# Substitutions in a minibinder against proteasome subunit beta

The target is proteasome subunit beta.

Target sequence: MTCIVGLVHNGVTYIGADSLGSNSYMKTVRKDKKVFKLKDTPNAIVGFTSSYRMGQLLMYATGLIDPRDEPNIDHEYIVTRFIPNVIKLFEDGGFSRNHSGEKEGGVFLLGYKDKLFKIDSDYQVEEAFDNYNACGSGETYALGSLMATENTNLNPYERIRLALQAATKFAVGVEPPFYIINTKDDEVVEYKN

Starting minibinder: HRIAEYFLNLDDPEDREEDEQLERIIREAGPSDDIAAAAMVGAFAYERLRRRAEANGDDDDDDDDDDDAGLSLDERVRRIVARFLN

Computed backbone of the complex, before any changes:
Amino acid sequence: MTCIVGLVHNGVTYIGADSLGSNSYMKTVRKDKKVFKLKDTPNAIVGFTSSYRMGQLLMYATGLIDPRDEPNIDHEYIVTRFIPNVIKLFEDGGFSRNHSGEKEGGVFLLGYKDKLFKIDSDYQVEEAFDNYNACGSGETYALGSLMATENTNLNPYERIRLALQAATKFAVGVEPPFYIINTKDDEVVEYKN
Amino acid sequence: HRIAEYFLNLDDPEDREEDEQLERIIREAGPSDDIAAAAMVGAFAYERLRRRAEANGDDDDDDDDDDDAGLSLDERVRRIVARFLN
Repeated sequence: MTCIVGLVHNGVTYIGADSLGSNSYMKTVRKDKKVFKLKDTPNAIVGFTSSYRMGQLLMYATGLIDPRDEPNIDHEYIVTRFIPNVIKLFEDGGFSRNHSGEKEGGVFLLGYKDKLFKIDSDYQVEEAFDNYNACGSGETYALGSLMATENTNLNPYERIRLALQAATKFAVGVEPPFYIINTKDDEVVEYKN
Repeated sequence: HRIAEYFLNLDDPEDREEDEQLERIIREAGPSDDIAAAAMVGAFAYERLRRRAEANGDDDDDDDDDDDAGLSLDERVRRIVARFLN
């Protein structure tokens, strides 16, 4: 189980995650992170839930976003170009299934420069008006925490940490350490609690 | 503490038990860190209000006529938090 939290602040997108890998029977605090930059696109970051296999396919993929398509990398681009690339990636990697006659993937957040998208398992692309989102276990607690801090002077790392702490407190399957990355640079921020 | 004054205004006995749980959680966050307590209050309030909206079939987003009545889920949580941070 997993909690992924993202927000946009001053033209930069931040995504943070917990480190717990679990199913109904077992859990492990994993070394492989739930947040990462796309291999060939340093301004693109991902936080995934649903499946570690899906996350691994995304982690090492190339060609999902072409930066030369700027300035047109917007919601339409994500829907019409990025998503078909992701669908093919998942199919080629054996992570694809039909549910009620429709293709099904997994849930993840995508940050690109100053934009935050949530991709649901039906591949719909959400761009929230409030410039933050969450997915996974305890996402509702994380969203409530983000609402509570949106009019404070907390920096993005503090806001995401508080949201992940709330998810850890109230939801099963969310545990530190927390890792937070951004679309601007290569900094990785770790909170052990 | 003032935190209890900003609880969700619900008469359901199950909600009273959850309100008591929330007060305990707020005390554990510590009296000297009002922002951290607000984050916990917002987290719990949002989850509870969302769970209720799902159980009730989510009434239409309908007749908001400038009073507090008919506020969206998000607006209700924001008001609770705003009162807490005052």

All structures and effects described here are computed predictions, assessed at the binding interface rather than measured.

## Variant 1

The binder takes aspartate in place of Glu28, serine in place of Tyr46, lysine in place of Arg51 and methionine in place of Leu85. The predicted effect is detrimental.

No reliable complex is modelled. In the starting template, Tyr46 on helix 2 covers target Thr140, Leu143, Gly144 and Met147, a surface serine is too small to span. Shortening Glu28 may also strain its salt bridge with target Lys169. Arg51 and Leu85 only graze the target.

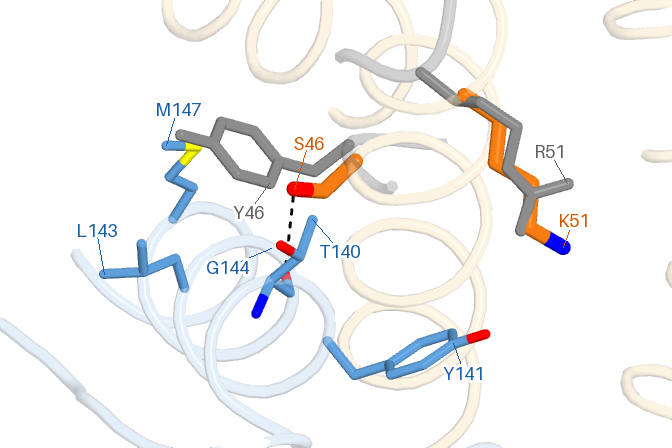
Serine in place of Tyr46 and lysine in place of Arg51 near target Thr140, Tyr141 and Met147, with old side chains gray, new ones orange and target residues blue. Dashes in these pictures mark polar contacts in a single prediction; the text follows the consensus of the predictions, so the two can differ.

## Variant 2

The binder is altered by serine in place of Gly42, glutamine in place of Arg78, and tyrosine in place of both Glu47 and Leu85. Its predicted grip is greatly loosened.

The binder's placement becomes uncertain. Neutral glutamine cannot reproduce the salt bridges from Arg78, on helix 4, to target Asp130 and Glu150. Gly42 lies near target Gly144, Ser145 and Ala148, where even serine may be crowded.

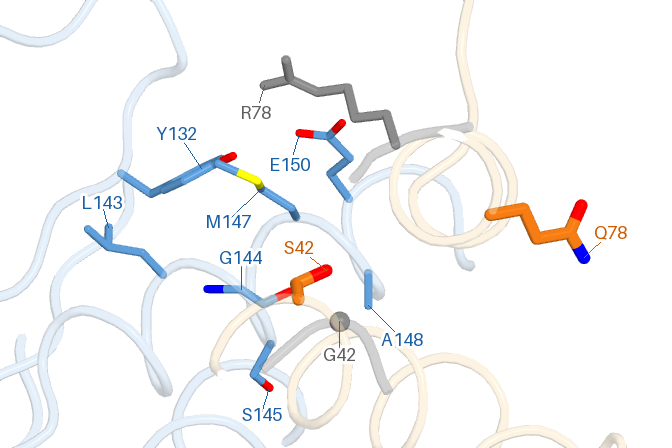
Glutamine in place of Arg78 and serine in place of Gly42, overlaid on the template's pose near target Tyr132, Gly144 and Glu150.

## Variant 3

With tryptophan in place of binder Phe44, predicted binding is essentially flat.

Both rings rest against target Phe170. The larger one finds no new partner, suggesting that extra aromatic bulk adds little here. The template keeps Phe44.

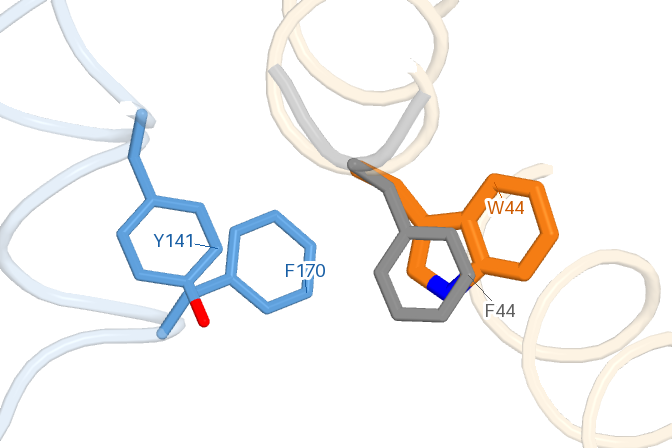
Tryptophan in place of Phe44, beside target Tyr141 and Phe170.

## Variant 4

When the binder carries isoleucine in place of Ala29, its predicted affinity rises sharply.

Neither residue at this helix 1 position makes a lasting contact with the target, so the contacts do not explain the gain. Better packing within the binder is one possibility. Ile29 joins the template.

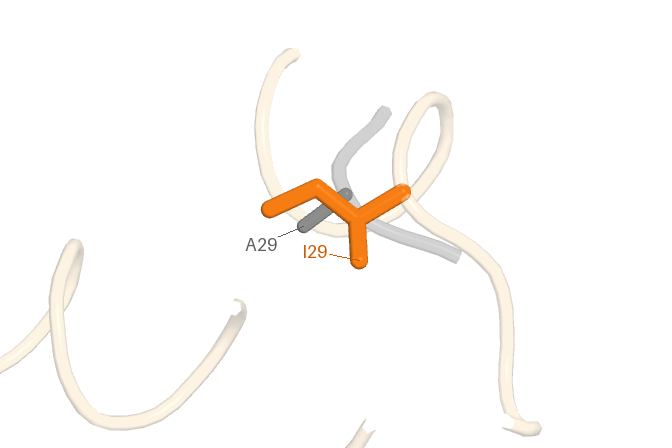
Isoleucine in place of Ala29, with no target residue near enough to draw.

## Variant 5

This variant has isoleucine in place of both Glu28 and Ala38, valine in place of Ile35 and proline in place of Glu47. The predicted effect is strongly detrimental.

The model settles on no dependable arrangement. Proline lacks a backbone amide hydrogen and may distort helix 2 where Glu47 meets target Thr140 and Tyr141. Valine has less reach than Ile35 toward target Thr152 and Leu154, and Ile28 cannot form a salt bridge with target Lys169.

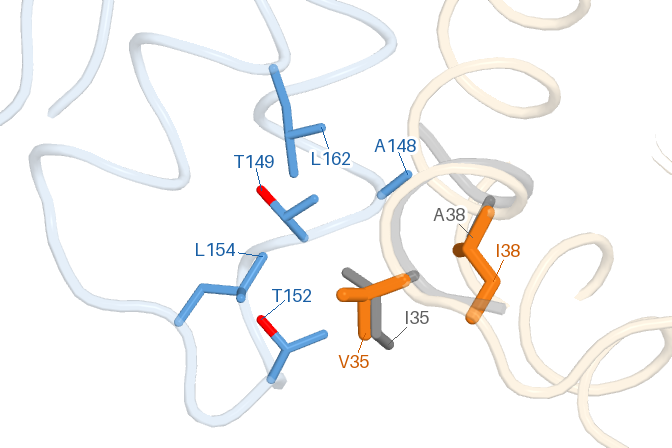
Valine in place of Ile35 and isoleucine in place of Ala38, near target Ala148, Thr152 and Leu154.

## Variant 6

The binder receives glycine in place of Ala43, methionine in place of Phe44, histidine in place of Glu47 and proline in place of Asp74. Its modelled grip tightens.

His47 adds hydrogen bonds to target Thr140 and Tyr141, which Glu47 merely lay against. Gly43 gives up alanine's packing on target Tyr141 and Phe170, but flexible Met44 reaches both rings. Pro74 keeps contact with target Met147 while removing a negative charge near target Asp130, probably easing repulsion. Binder Gln21, Ile25 and Ala39 also gain contacts with target Phe170, Lys169 and Ser145, respectively. The credit cannot be divided, and all four substitutions enter the template.

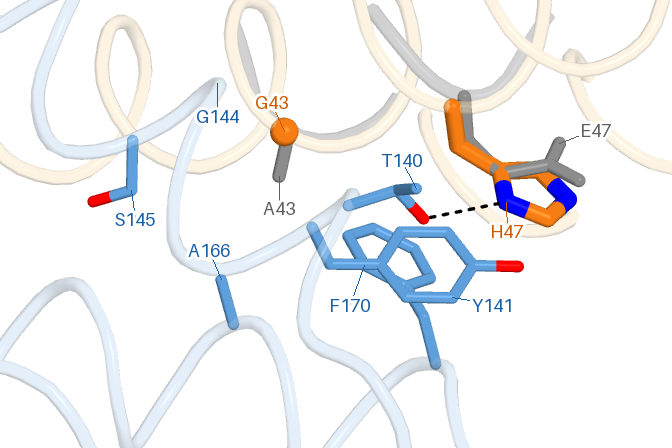
Glycine in place of Ala43 and histidine in place of Glu47, facing target Thr140, Tyr141 and Phe170.

## Variant 7

With alanine in place of binder Ile25, computed binding stays about level.

Alanine still meets target Lys169 and Phe170. Lys169 also gains a salt bridge with binder Glu28 and contact with binder Met40, which may offset the smaller hydrophobic surface. The template retains Ile25.

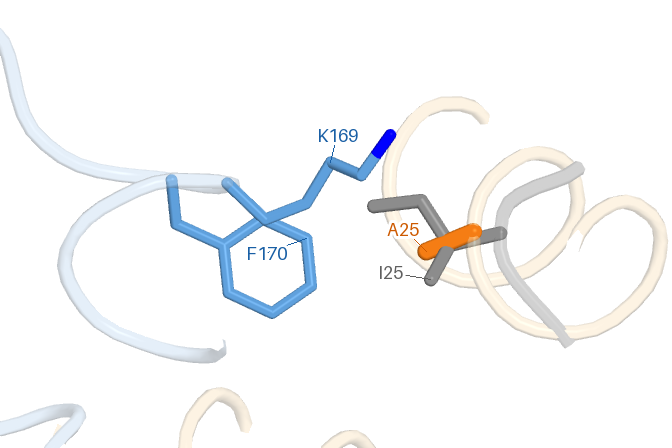
Alanine in place of Ile25, next to target Lys169 and Phe170.

## Variant 8

If the binder carries tyrosine in place of Ile25, methionine in place of Ala39, methionine in place of Arg50 and lysine in place of Pro74, its expected affinity falls steeply.

New interactions do appear. Tyr25 hydrogen-bonds to the backbone of target Lys169. Met39 forms a backbone hydrogen bond to target Ser145 and extends to target Thr149 and Ala163, while Lys74 pairs with target Asp130 and Glu150.

However, Met50 loses arginine's salt bridge with target Glu139 and its contact with Thr140. Binder Arg78 loses its bridge to target Asp130, His47 its packing on target Thr140, and Ile35 its contact with target Thr152. The additions may come at the expense of the existing fit.

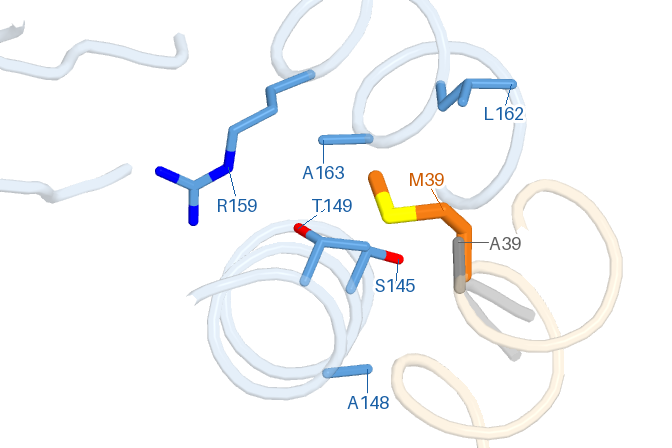
Methionine in place of Ala39, among target Ser145, Thr149, Leu162 and Ala163.

## Variant 9

The substitutions are tyrosine in place of Ala39, leucine in place of Gly43, phenylalanine in place of Tyr46 and valine in place of His47. They are predicted to be highly detrimental.

No trustworthy pose emerges. Ala39 and Gly43 face the target near its Ser145, so bulky replacements may push helix 2 away. Valine also lacks the side-chain hydrogen bonding of His47.

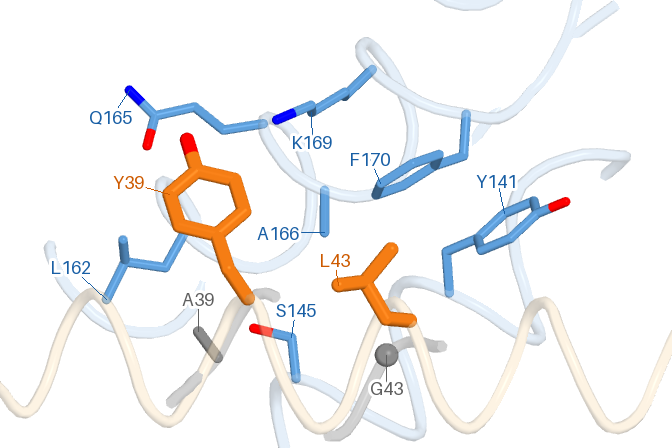
Tyrosine in place of Ala39 and leucine in place of Gly43, near target Tyr141, Ser145, Leu162 and Phe170.

## Variant 10

The binder is given asparagine in place of Gln21, valine in place of Ala39, glutamine in place of His47 and glutamate in place of Pro74. Its predicted hold weakens greatly.

The complex is too uncertain to yield contacts. Glu74 returns a negative charge to the position near target Asp130, and branched valine may fit poorly against target Ser145 and Leu162. Glutamine can hydrogen-bond but lacks histidine's flat ring.

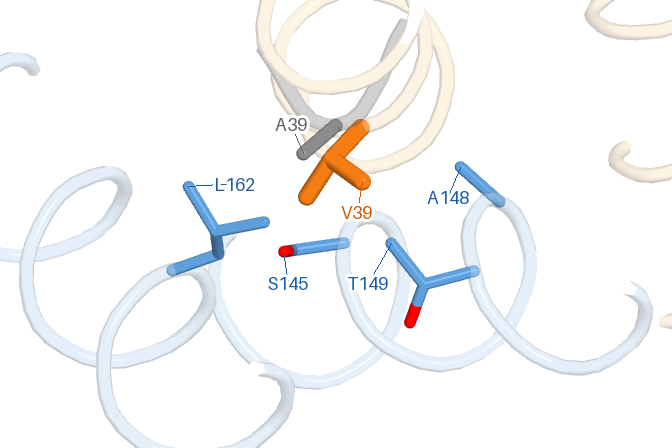
Valine in place of Ala39, superimposed on the template's pose beside target Ser145 and Leu162.

## Variant 11

With aspartate in place of Asn9, arginine in place of Gln21, glutamate in place of Asp33 and proline in place of Asp34, predicted binding is up.

Arg21, on helix 1, keeps glutamine's contact with target Phe170 and adds a hydrogen bond to the backbone of target Lys169, an interaction suited to its long, hydrogen-donating side chain. Binder Met40 gains contact with that lysine, while Met44 leaves target Tyr141. The other substitutions have no stable target contact but could act indirectly, so Arg21 cannot take sole credit. All four pass into the template.

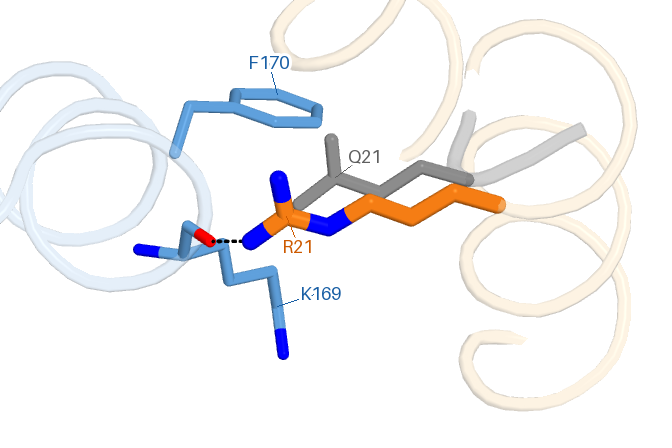
Arginine in place of Gln21, beside target Lys169 and Phe170.

## Variant 12

When the binder carries valine in place of both Ile25 and Tyr46, arginine in place of Met44 and isoleucine in place of Val81, its computed affinity drops sharply.

Its position on the target is unresolved. Valine probably covers little of the surface under Tyr46, and Arg44 puts a charge at a hydrophobic contact with target Phe170. Ile81 adds bulk where valine meets target Ala148.

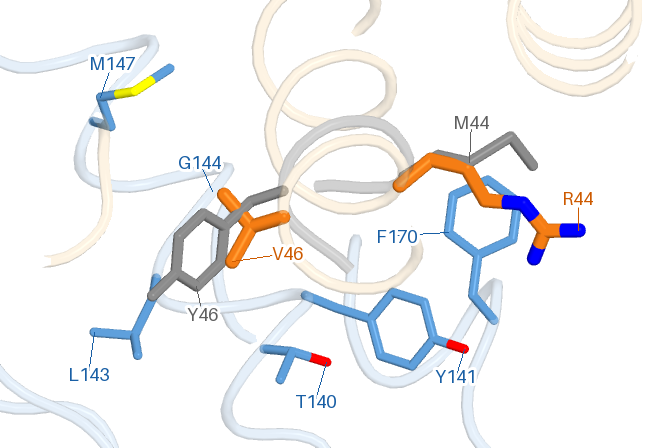
Valine in place of Tyr46 and arginine in place of Met44, near target Leu143, Met147 and Phe170.

## Variant 13

This variant combines isoleucine in place of Arg21, phenylalanine in place of Ile25, arginine in place of Met40 and alanine in place of Val77. The modelled effect is severely detrimental.

No credible binding mode is found. Met40 fits against target Gln165, Ala166, Lys169 and Phe170, where arginine may be repelled by the lysine. Ile21 cannot supply arginine's hydrogen bond, and Ala77 offers less surface to target Met147.

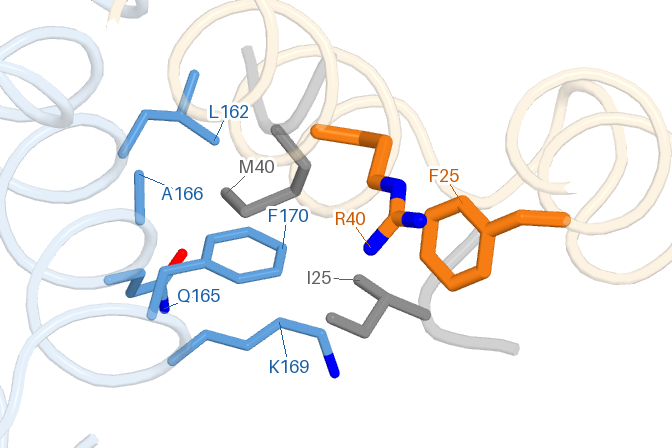
Arginine in place of Met40 and phenylalanine in place of Ile25, near target Ala166, Lys169 and Phe170.

## Variant 14

The binder is altered by arginine in place of Tyr46, alanine in place of Pro74, leucine in place of Val77 and serine in place of Arg78. Its expected grip is much looser.

The prediction gives no firm pose. Tyr46, Pro74 and Val77 all touch target Met147, so that hydrophobic cluster is probably disturbed. Serine also cannot keep the salt bridges to target Asp130 and Glu150.

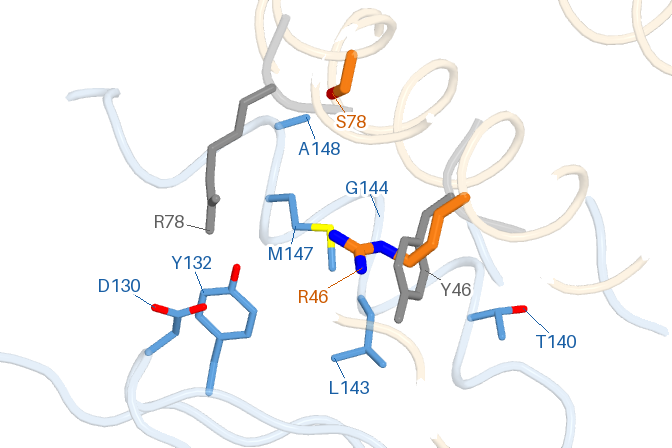
Arginine in place of Tyr46 and serine in place of Arg78, overlaid on the template's pose near target Asp130, Leu143 and Met147.

## Variant 15

With glutamate in place of Ala36, methionine in place of Ala39, asparagine in place of His47 and lysine in place of Arg50, predicted binding is far down.

The docking is unreliable. Glu36 brings a charge near hydrophobic target Leu162, and Asn47 may not reach the target as histidine does. Lysine keeps the charge of Arg50 but not its shape. Met39 permits a pose in variant 8, so its bulk alone probably does not explain the uncertainty here.

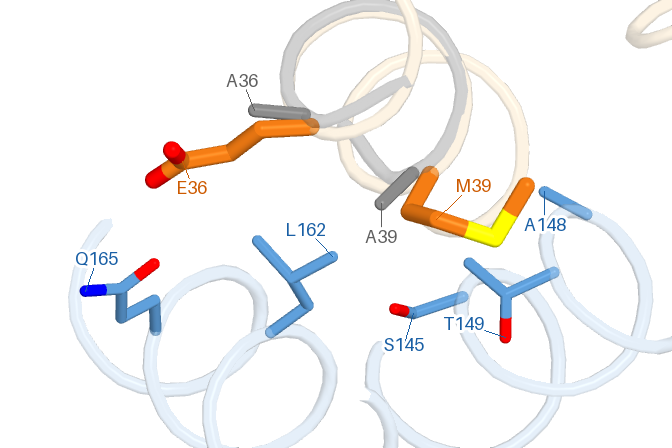
Methionine in place of Ala39 and glutamate in place of Ala36, superimposed on the template's pose near target Ser145, Leu162 and Gln165.

## Resulting design and target preferences

The best design is variant 11, which also carries the substitutions of variants 4 and 6. Its interface is modelled with confidence, and its predicted binding is far stronger than that of the starting minibinder.

Final sequence: HRIAEYFLDLDDPEDREEDERLERIIREIGPSEPIAAAAMVGGMAYHRLRRRAEANGDDDDDDDDDDDAGLSLPERVRRIVARFLN

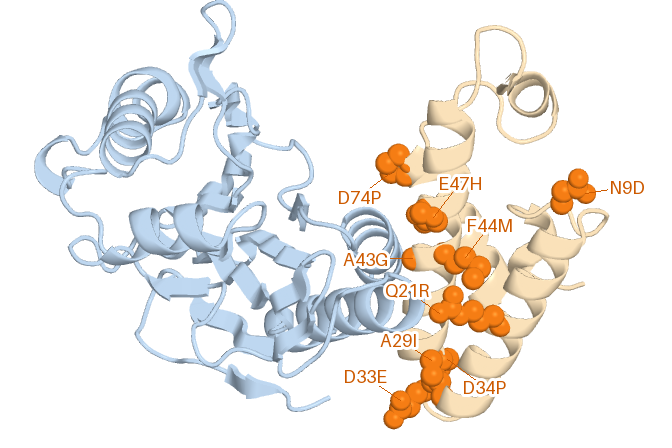
The final complex, with the target pale blue, the binder pale orange and side chains that differ from the start as orange spheres.

The predictions favor a binder whose helix 2 lies close against the target, with small residues at 39 and 43, tyrosine at 46 over target Leu143 to Met147, and histidine at 47 hydrogen-bonded to target Thr140 and Tyr141. Nonpolar binder residues complete the fit: Ile25, Met40 and Met44 around target Phe170, Ile35 at target Leu154, and Pro74, Val77 and Val81 along target Met147 and Ala148. Size appears less critical at 25 and 44, which tolerate alanine and tryptophan, respectively.

At the edges, they favor arginine at binder position 21 for the backbone of target Lys169, at 50 for target Glu139, and at 78 for target Asp130 and Glu150. Ile29 gives a large predicted gain without steady target contact.

The predictions disfavor replacing Tyr46, enlarging 39 or 43, placing charge at 40 or 44, putting an acid at 74, and removing Arg50 or Arg78. These cautions remain inferences, because each comes from variants with several substitutions.